Side-chain changes in a nanobody designed against an LpdD-like domain

The target was a bacterial LpdD-like chaperone-like domain-containing protein, with the sequence: MTTAPSLLDTRVKTESGSFDIEARIGWIGNDLLVSIYGGEKPHIGAVAAAHPRPSLKNPAVISATASVICYTAHKEDDLAKRAAEILSAILNTRVVVTAGIHWDRLTEEGIEQIVKNSRHLVTLISEKAKSTRAAS

The starting nanobody, numbered sequentially along its chain, was: QVQLQESGGGLVQPGGSLRLSCAASGSDFSIYLMGWYRQAPGKQREQVATIFPLGTTNYADSVKGRFTISRDNAKNTVYLQMNSLKPEDTAVYYCNAHDIEGLDPEDNSWGQGTQVTVSS

Structure prediction before any mutation:
Amino acid sequence: MTTAPSLLDTRVKTESGSFDIEARIGWIGNDLLVSIYGGEKPHIGAVAAAHPRPSLKNPAVISATASVICYTAHKEDDLAKRAAEILSAILNTRVVVTAGIHWDRLTEEGIEQIVKNSRHLVTLISEKAKSTRAAS
Amino acid sequence: QVQLQESGGGLVQPGGSLRLSCAASGSDFSIYLMGWYRQAPGKQREQVATIFPLGTTNYADSVKGRFTISRDNAKNTVYLQMNSLKPEDTAVYYCNAHDIEGLDPEDNSWGQGTQVTVSS
């Protein structure tokens, strides 16, 4: 196929060895679409849409504002919201993030590892998105 | 909390070069998005260059091809090599660190700044 790449073709994943999670990302023009998923029953539990804005504390810093939709009683809303905000701020563009991560019968240590992996995944997404962004 | 200290500023003639350094302490530097910003008198602070943890870089259009950002994670130091300097590059240059994994776009650390003056 020589006319356009497939959307969401770029994969990013954590490699901690335990409770690793994955994202697919794609540029739609200047906007970024991100789908974060993992576990035994990956799904979409929340969606967040963010746009960049100047920071109220320091106008030289770009911040972001997000709107969040939660589909069920899942707690992915915080991940979707925060990932959308940080990615939108760092990349200075509109970002949509979906998130759905599920493992049955998690211990507290498992939850902590998922949180750590989720935070690390956002770093990996941000750099991959930057490195794959078309020169404008 | 990371502390940042810039060095390497000074007075240089147009066409000259300077290398700025930013030493980080107090935290794991390797996971931070690092950057250089500058502020000329009467103007807002502006982004000059950033470098991601794995080495991806970004530059303002006004400095592309003249400035190079790099990082040495073993020394917890970020550099800005500034070549072909112009009077318009005169500013206080600030180092910035952003812990992406903190998931807070407002959580930025700044150095005290180093003056760069380009004048004949």

No assay was run, and all structures and effects on binding are model predictions.

The first variant carried H98W/P105S, both in CDR3, and its predicted affinity was sharply down from that of the starting design. The binder's His98 had only grazed target Ile86, whereas tryptophan packed on Ile90 in the same helix. Pro105 had rested against target Ser63, Ile86 and Ala89, and serine kept only Ile86. In CDR2, Gly55 and Thr56 lost their backbone hydrogen bonds to target Glu127. The bulky indole or the loss of proline's rigid ring may have been responsible, but the two were not separated.

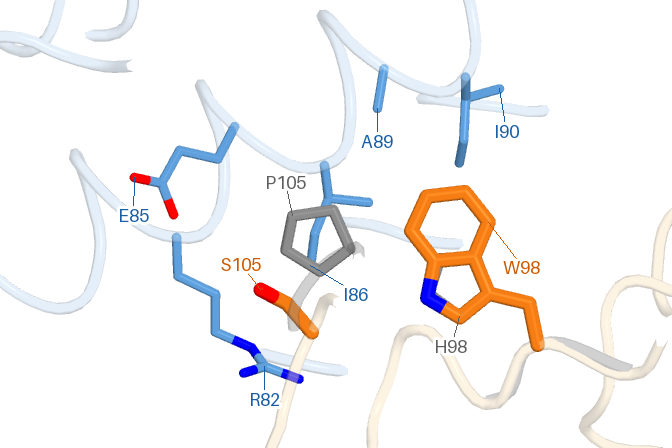
H98W/P105S near target Ile86, Ala89 and Ile90, with the old binder laid onto the new pose, old side chains in gray, new ones in orange and target residues in blue. Throughout, dashed lines are the polar contacts of just the one model drawn; only those that persist from model to model count as bonds in the text.

For the L103Q variant, binding was expected to be much weaker than for the starting design. Leu103, in CDR3, had packed against target Arg82, Arg119 and Val122, while glutamine merely brushed the two arginines. Arginine has a hydrocarbon stretch beneath its charged tip, so this site probably offered a more nonpolar surface than its residue names suggest, and a poor setting for an amide.

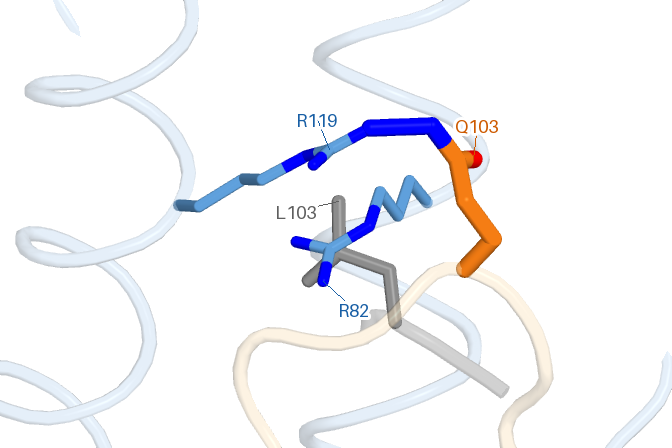
L103Q beside target Arg82 and Arg119, with the old binder laid onto the new pose.

With the starting design still the baseline, N108E greatly lowered predicted affinity. Both asparagine and glutamate at this CDR3 position packed on Val61 in a target loop, although the binder's Pro105 lost its contact with target Ile86. The contacts explained little of so large a drop. One possibility was the cost of holding a negative charge against a nonpolar side chain.

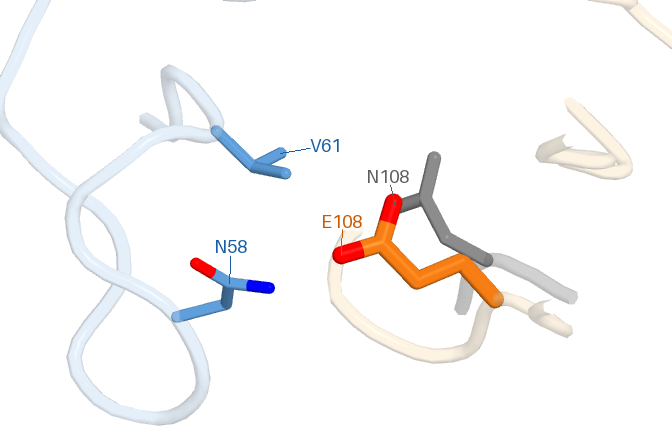
N108E with target Asn58 and Val61.

The predicted outcome for H98L, compared with the starting design, was a gain. Leucine lay lightly against both Ile86 and Ile90 of the target, where histidine had just reached the first. The backbone of the binder's Gly102 gained a hydrogen bond to target Arg82, though CDR2 gave up some contacts with target Glu127 and Ser131. An aliphatic side chain plausibly suited the two isoleucines better than a polar ring. This became the best design so far, and H98L was carried forward.

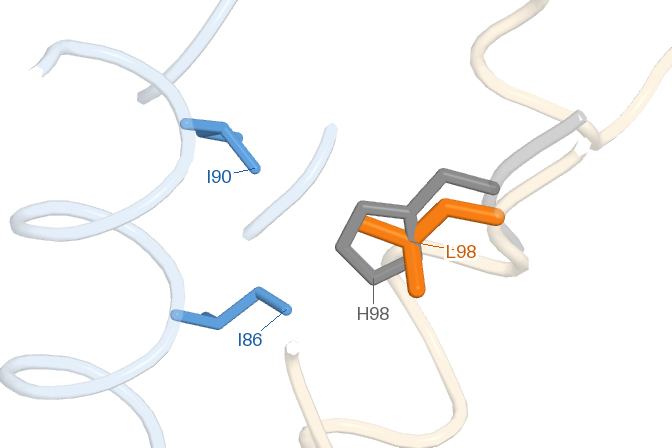
H98L beside target Ile86 and Ile90.

The model placed L54V, in CDR2, below the best design so far. Leu54 had packed on target Glu127 and hydrogen-bonded to it through the backbone. Valine kept the packing without the bond, while the binder's Thr56 lost a hydrogen bond to the same glutamate and Pro53 left target Thr123. Valine branches closer to the main chain, which may have disturbed the loop's fit against the helix.

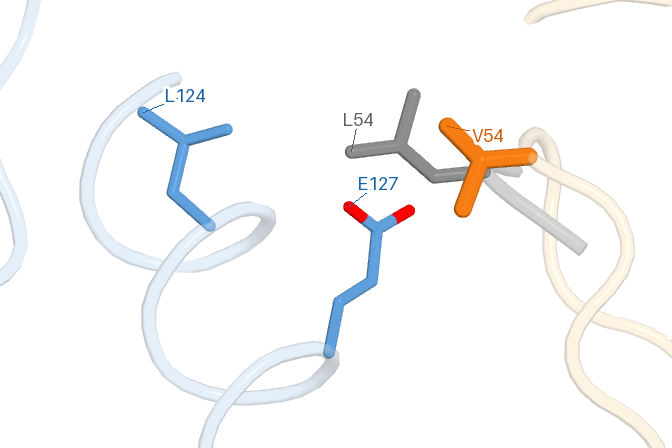
L54V beside target Leu124 and Glu127.

With E106D, in CDR3, predicted affinity was down relative to the best design so far. Glu106 had formed a salt bridge with target Arg53 and hydrogen bonds to Ser55 and Ser63. Aspartate kept both serine bonds and packed on target Lys57, but the salt bridge was gone. The charge was unchanged, so a side chain one carbon shorter apparently could not reach all three partners.

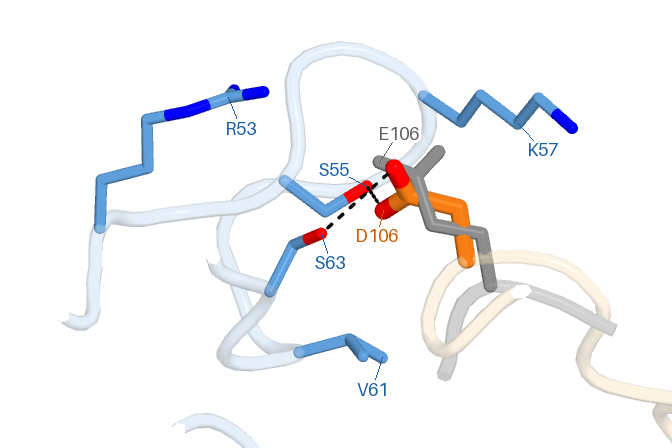
E106D among target Arg53, Ser55, Lys57 and Ser63.

The E101Y variant was expected to bind far more weakly than the best design so far. Glu101, in CDR3, had packed along target Arg119, His120 and Thr123, with a backbone hydrogen bond to the first and further hydrogen bonds to the other two. With tyrosine, the complex could not be modelled reliably. A large, neutral ring was presumably a poor substitute for a flexible carboxylate on this polar stretch of helix.

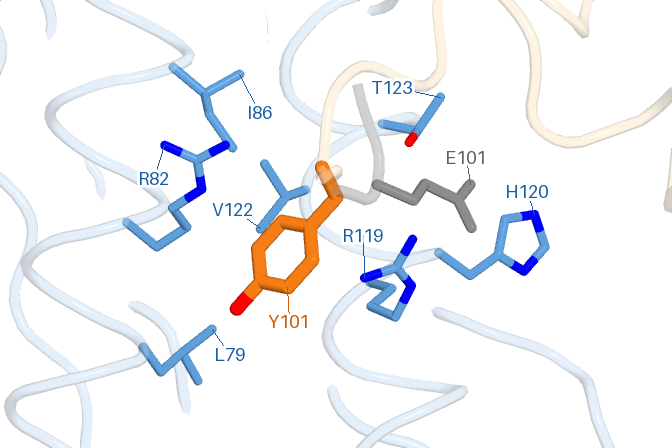
E101Y near target Arg119, His120, Val122 and Thr123.

Taking the best design so far as the baseline, L98E cut predicted affinity steeply. Leucine had made only light contact with target Ile86 and Ile90, and glutamate left the binder without a dependable placement. Those isoleucines offer a carboxylate nothing in exchange for the water it would shed. Together with H98L, this suggested that polarity mattered here even though the contact was slight.

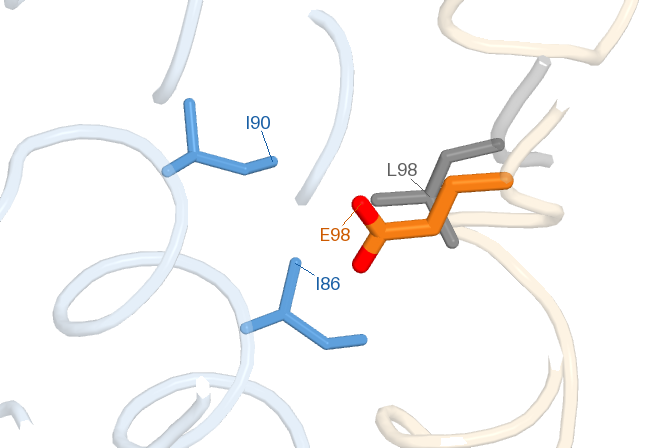
L98E near target Ile86 and Ile90.

The predicted result of G55P/I100R, set against the best design so far, was a heavy loss. Gly55 in CDR2 had lain just within reach of target Glu127, and Ile100 in CDR3 had packed on target Ile90 and Val122. The variant's position on the target was too uncertain to assign new contacts. Proline restricts the backbone and removes its amide hydrogen, while arginine would bring charge to a hydrophobic patch. Either could have done the damage.

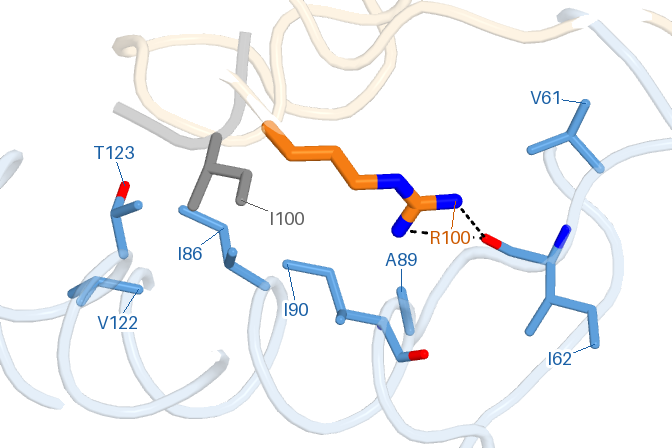
I100R near target Ile86, Ile90, Val122 and Thr123.

The CDR3 pair I100L/E106S was predicted to fall far below the best design so far. Leu100 still packed on target Ile90, but exchanged Val122 for Thr123 and made a backbone hydrogen bond to Arg82. Ser106 held no lasting contact, leaving target Arg53, Ser55 and Ser63 without their glutamate partner. The binder's Leu103 also lost its packing on all three of its target neighbors. The missing carboxylate was a plausible cause, though the altered shape at position 100 could have contributed.

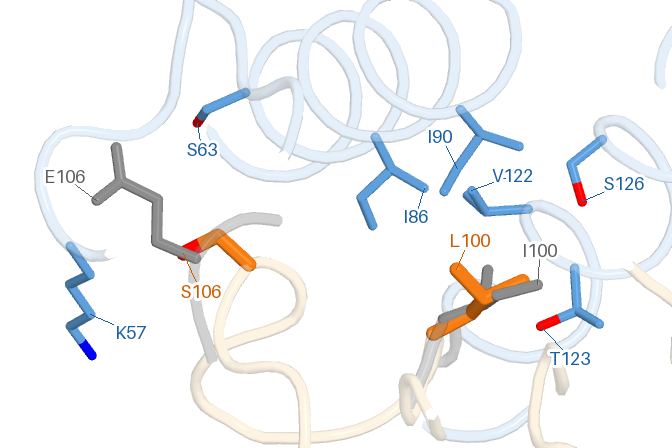
I100L/E106S with target Lys57, Ser63, Ile90, Val122 and Thr123.

For L54E, predicted affinity was far down on the best design so far. The modelled complex was unreliable, so nothing could be said about what replaced the packing and backbone bond between Leu54 and target Glu127. The mutation would set one carboxylate beside another, making repulsion a reasonable inference. Neither this acid nor the shorter valine had matched leucine.

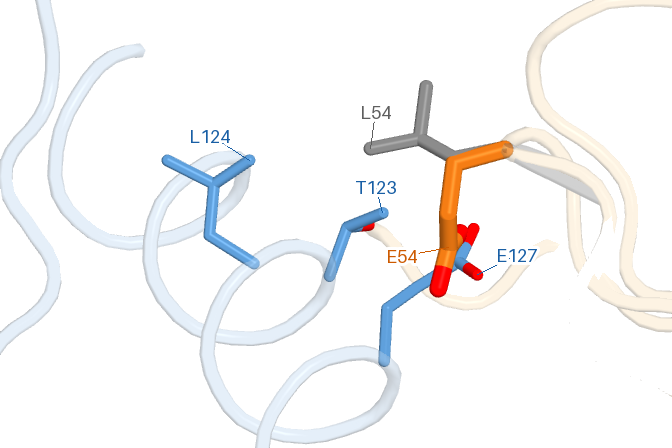
L54E near target Thr123, Leu124 and Glu127, with the variant laid onto the earlier design's pose.

Binding by the D104L variant was expected to be much weaker than by the best design so far. Asp104, in CDR3, had scarcely met target Ile86, and leucine found no stable partner. The losses appeared next door, where the binder's Pro105 left target Ser63 and Ala89, and Glu106 lost its hydrogen bond to target Ser55. Aspartate often stabilizes turns, and it may have helped to position these neighbors.

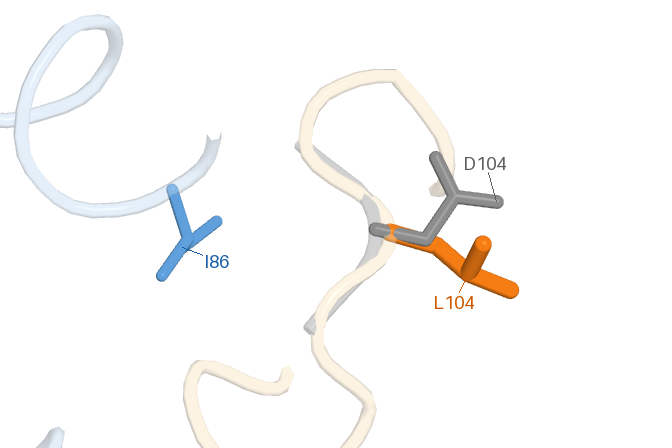
D104L near target Ile86.

Relative to the best design so far, G102R/N108H in CDR3 raised predicted affinity. Arg102 kept the backbone hydrogen bond that glycine had made to target Arg82, and His108 packed on target Val61 as asparagine had. In CDR2, Gly55 regained its backbone bond to target Glu127, and Thr56 again packed on Glu127 and Ser131. Arginine might have restrained the loop, or histidine might have covered the valine better, but the contacts did not settle the cause. Both mutations joined H98L in the new best design so far.

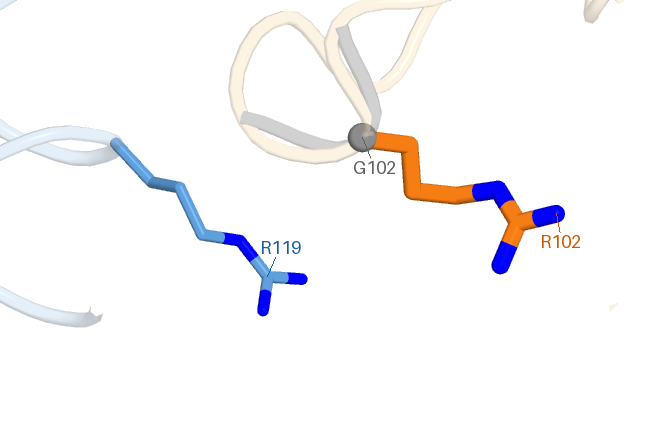
G102R near target Arg119.

The predicted effect of N58D, in the binder's CDR2, was essentially a draw with the best design so far. Asparagine had packed on target Lys130 and hydrogen-bonded to it, and aspartate kept the packing while forming a salt bridge. The stronger attraction may have been offset by the greater cost of removing water from a charged group. Asn58 was retained in the binder.

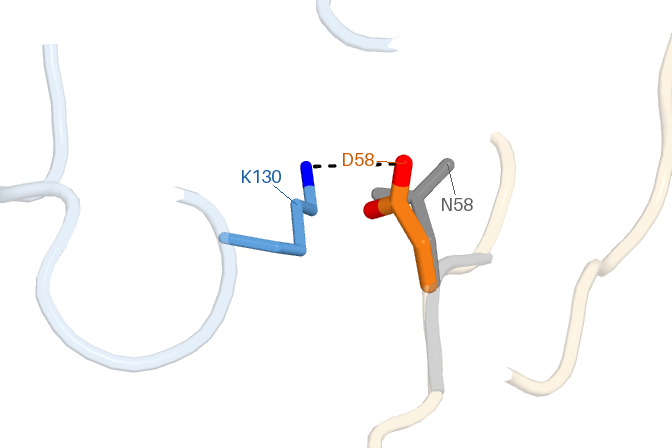
N58D beside target Lys130.

The model put L103I far below the best design so far. Isoleucine still packed on target Arg82 and Arg119, but touched Ile86 instead of Val122. The binder's Leu98 shifted from target Ile90 to Ile86, and Thr56 lost its packing on target Glu127 and Ser131. Since the two isomers are similarly hydrophobic, shape probably decided the result. Like glutamine, isoleucine had failed to keep the contact with target Val122.

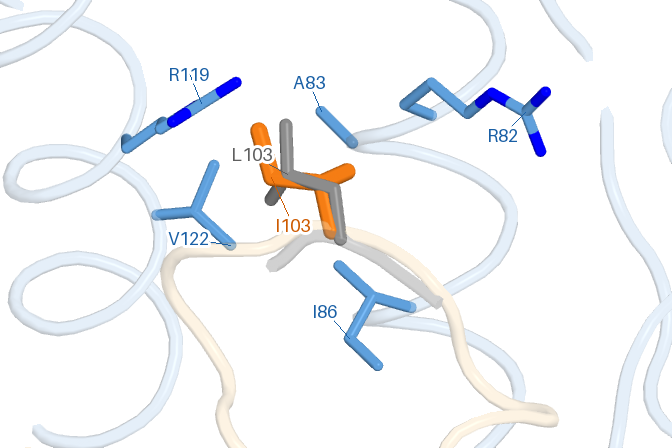
L103I among target Arg82, Ile86, Arg119 and Val122.

With P53K, in CDR2, predicted affinity was down from the best design so far. Proline had packed on target Thr123, whereas lysine made a backbone hydrogen bond to Glu127 and no salt bridge. Meanwhile the binder's Gly55 and Thr56 lost their backbone bonds to that glutamate, and Phe52 left target Ile90. The proline ring had probably helped to hold a loop shape that supported several contacts at once.

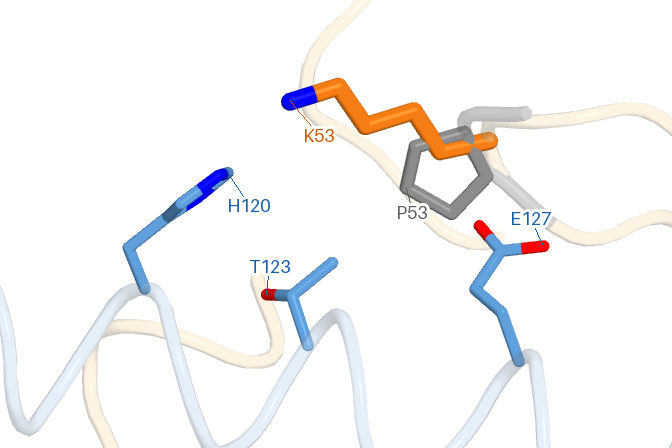
P53K near target His120, Thr123 and Glu127.

For D99N/E106D, both in CDR3, binding was expected to be on a par with the best design so far. Asp99 had only skimmed target Ile86, and asparagine made no persistent contact. Asp106 again bonded to target Ser55 and Ser63 without bridging to Arg53. E106D alone had been unfavorable earlier, so either D99N or the intervening G102R/N108H may have offset its cost. Neither new mutation was kept.

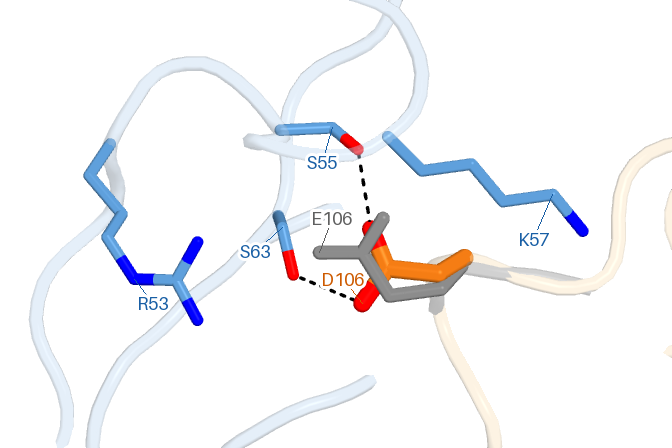
E106D among target Arg53, Ser55, Lys57 and Ser63.

The best design overall carried H98L/G102R/N108H. It was predicted to bind far better than the starting nanobody, and its interface was modelled with confidence.

Its sequence was: QVQLQESGGGLVQPGGSLRLSCAASGSDFSIYLMGWYRQAPGKQREQVATIFPLGTTNYADSVKGRFTISRDNAKNTVYLQMNSLKPEDTAVYYCNALDIERLDPEDHSWGQGTQVTVSS

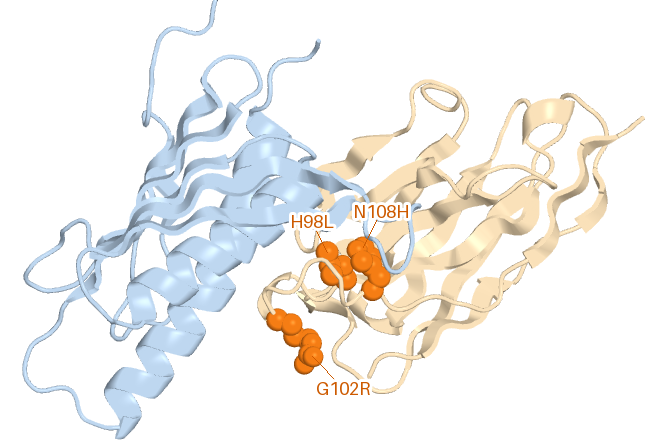
The final complex, with the target in pale blue, the binder in pale orange and the side chains that differ from the start as orange spheres.

The predictions favored a binder that covered the nonpolar surface of two target helices with well-fitted hydrophobic side chains. The binder's Leu33, Phe52, Leu98 and Ile100 gathered around target Ile90, with Ile100 and Leu103 reaching target Val122 and Pro105 resting on Ala89. Position 98 did best with leucine, and position 103 accepted neither a polar replacement nor a differently branched one. Nearby, Arg102 bonded to target Arg82 through its backbone, while His108 and framework Trp110 lay on target Val61. Arg102 and His108 were supported only as a pair.

Around this center, the predictions favored glutamate at binder position 101 for target His120 and Thr123, and a carboxylate at 106 for target Ser55 and Ser63, with only glutamate also reaching Arg53. In CDR2, Pro53 and Leu54 were preferred in the loop that hydrogen-bonded to target Glu127, and either asparagine or aspartate at 58 served target Lys130. The changes to avoid were an acid at binder positions 54, 98 or 108, tyrosine at 101, and replacements that seemed to disturb loop shape, even at a residue such as Asp104 that hardly touched the target.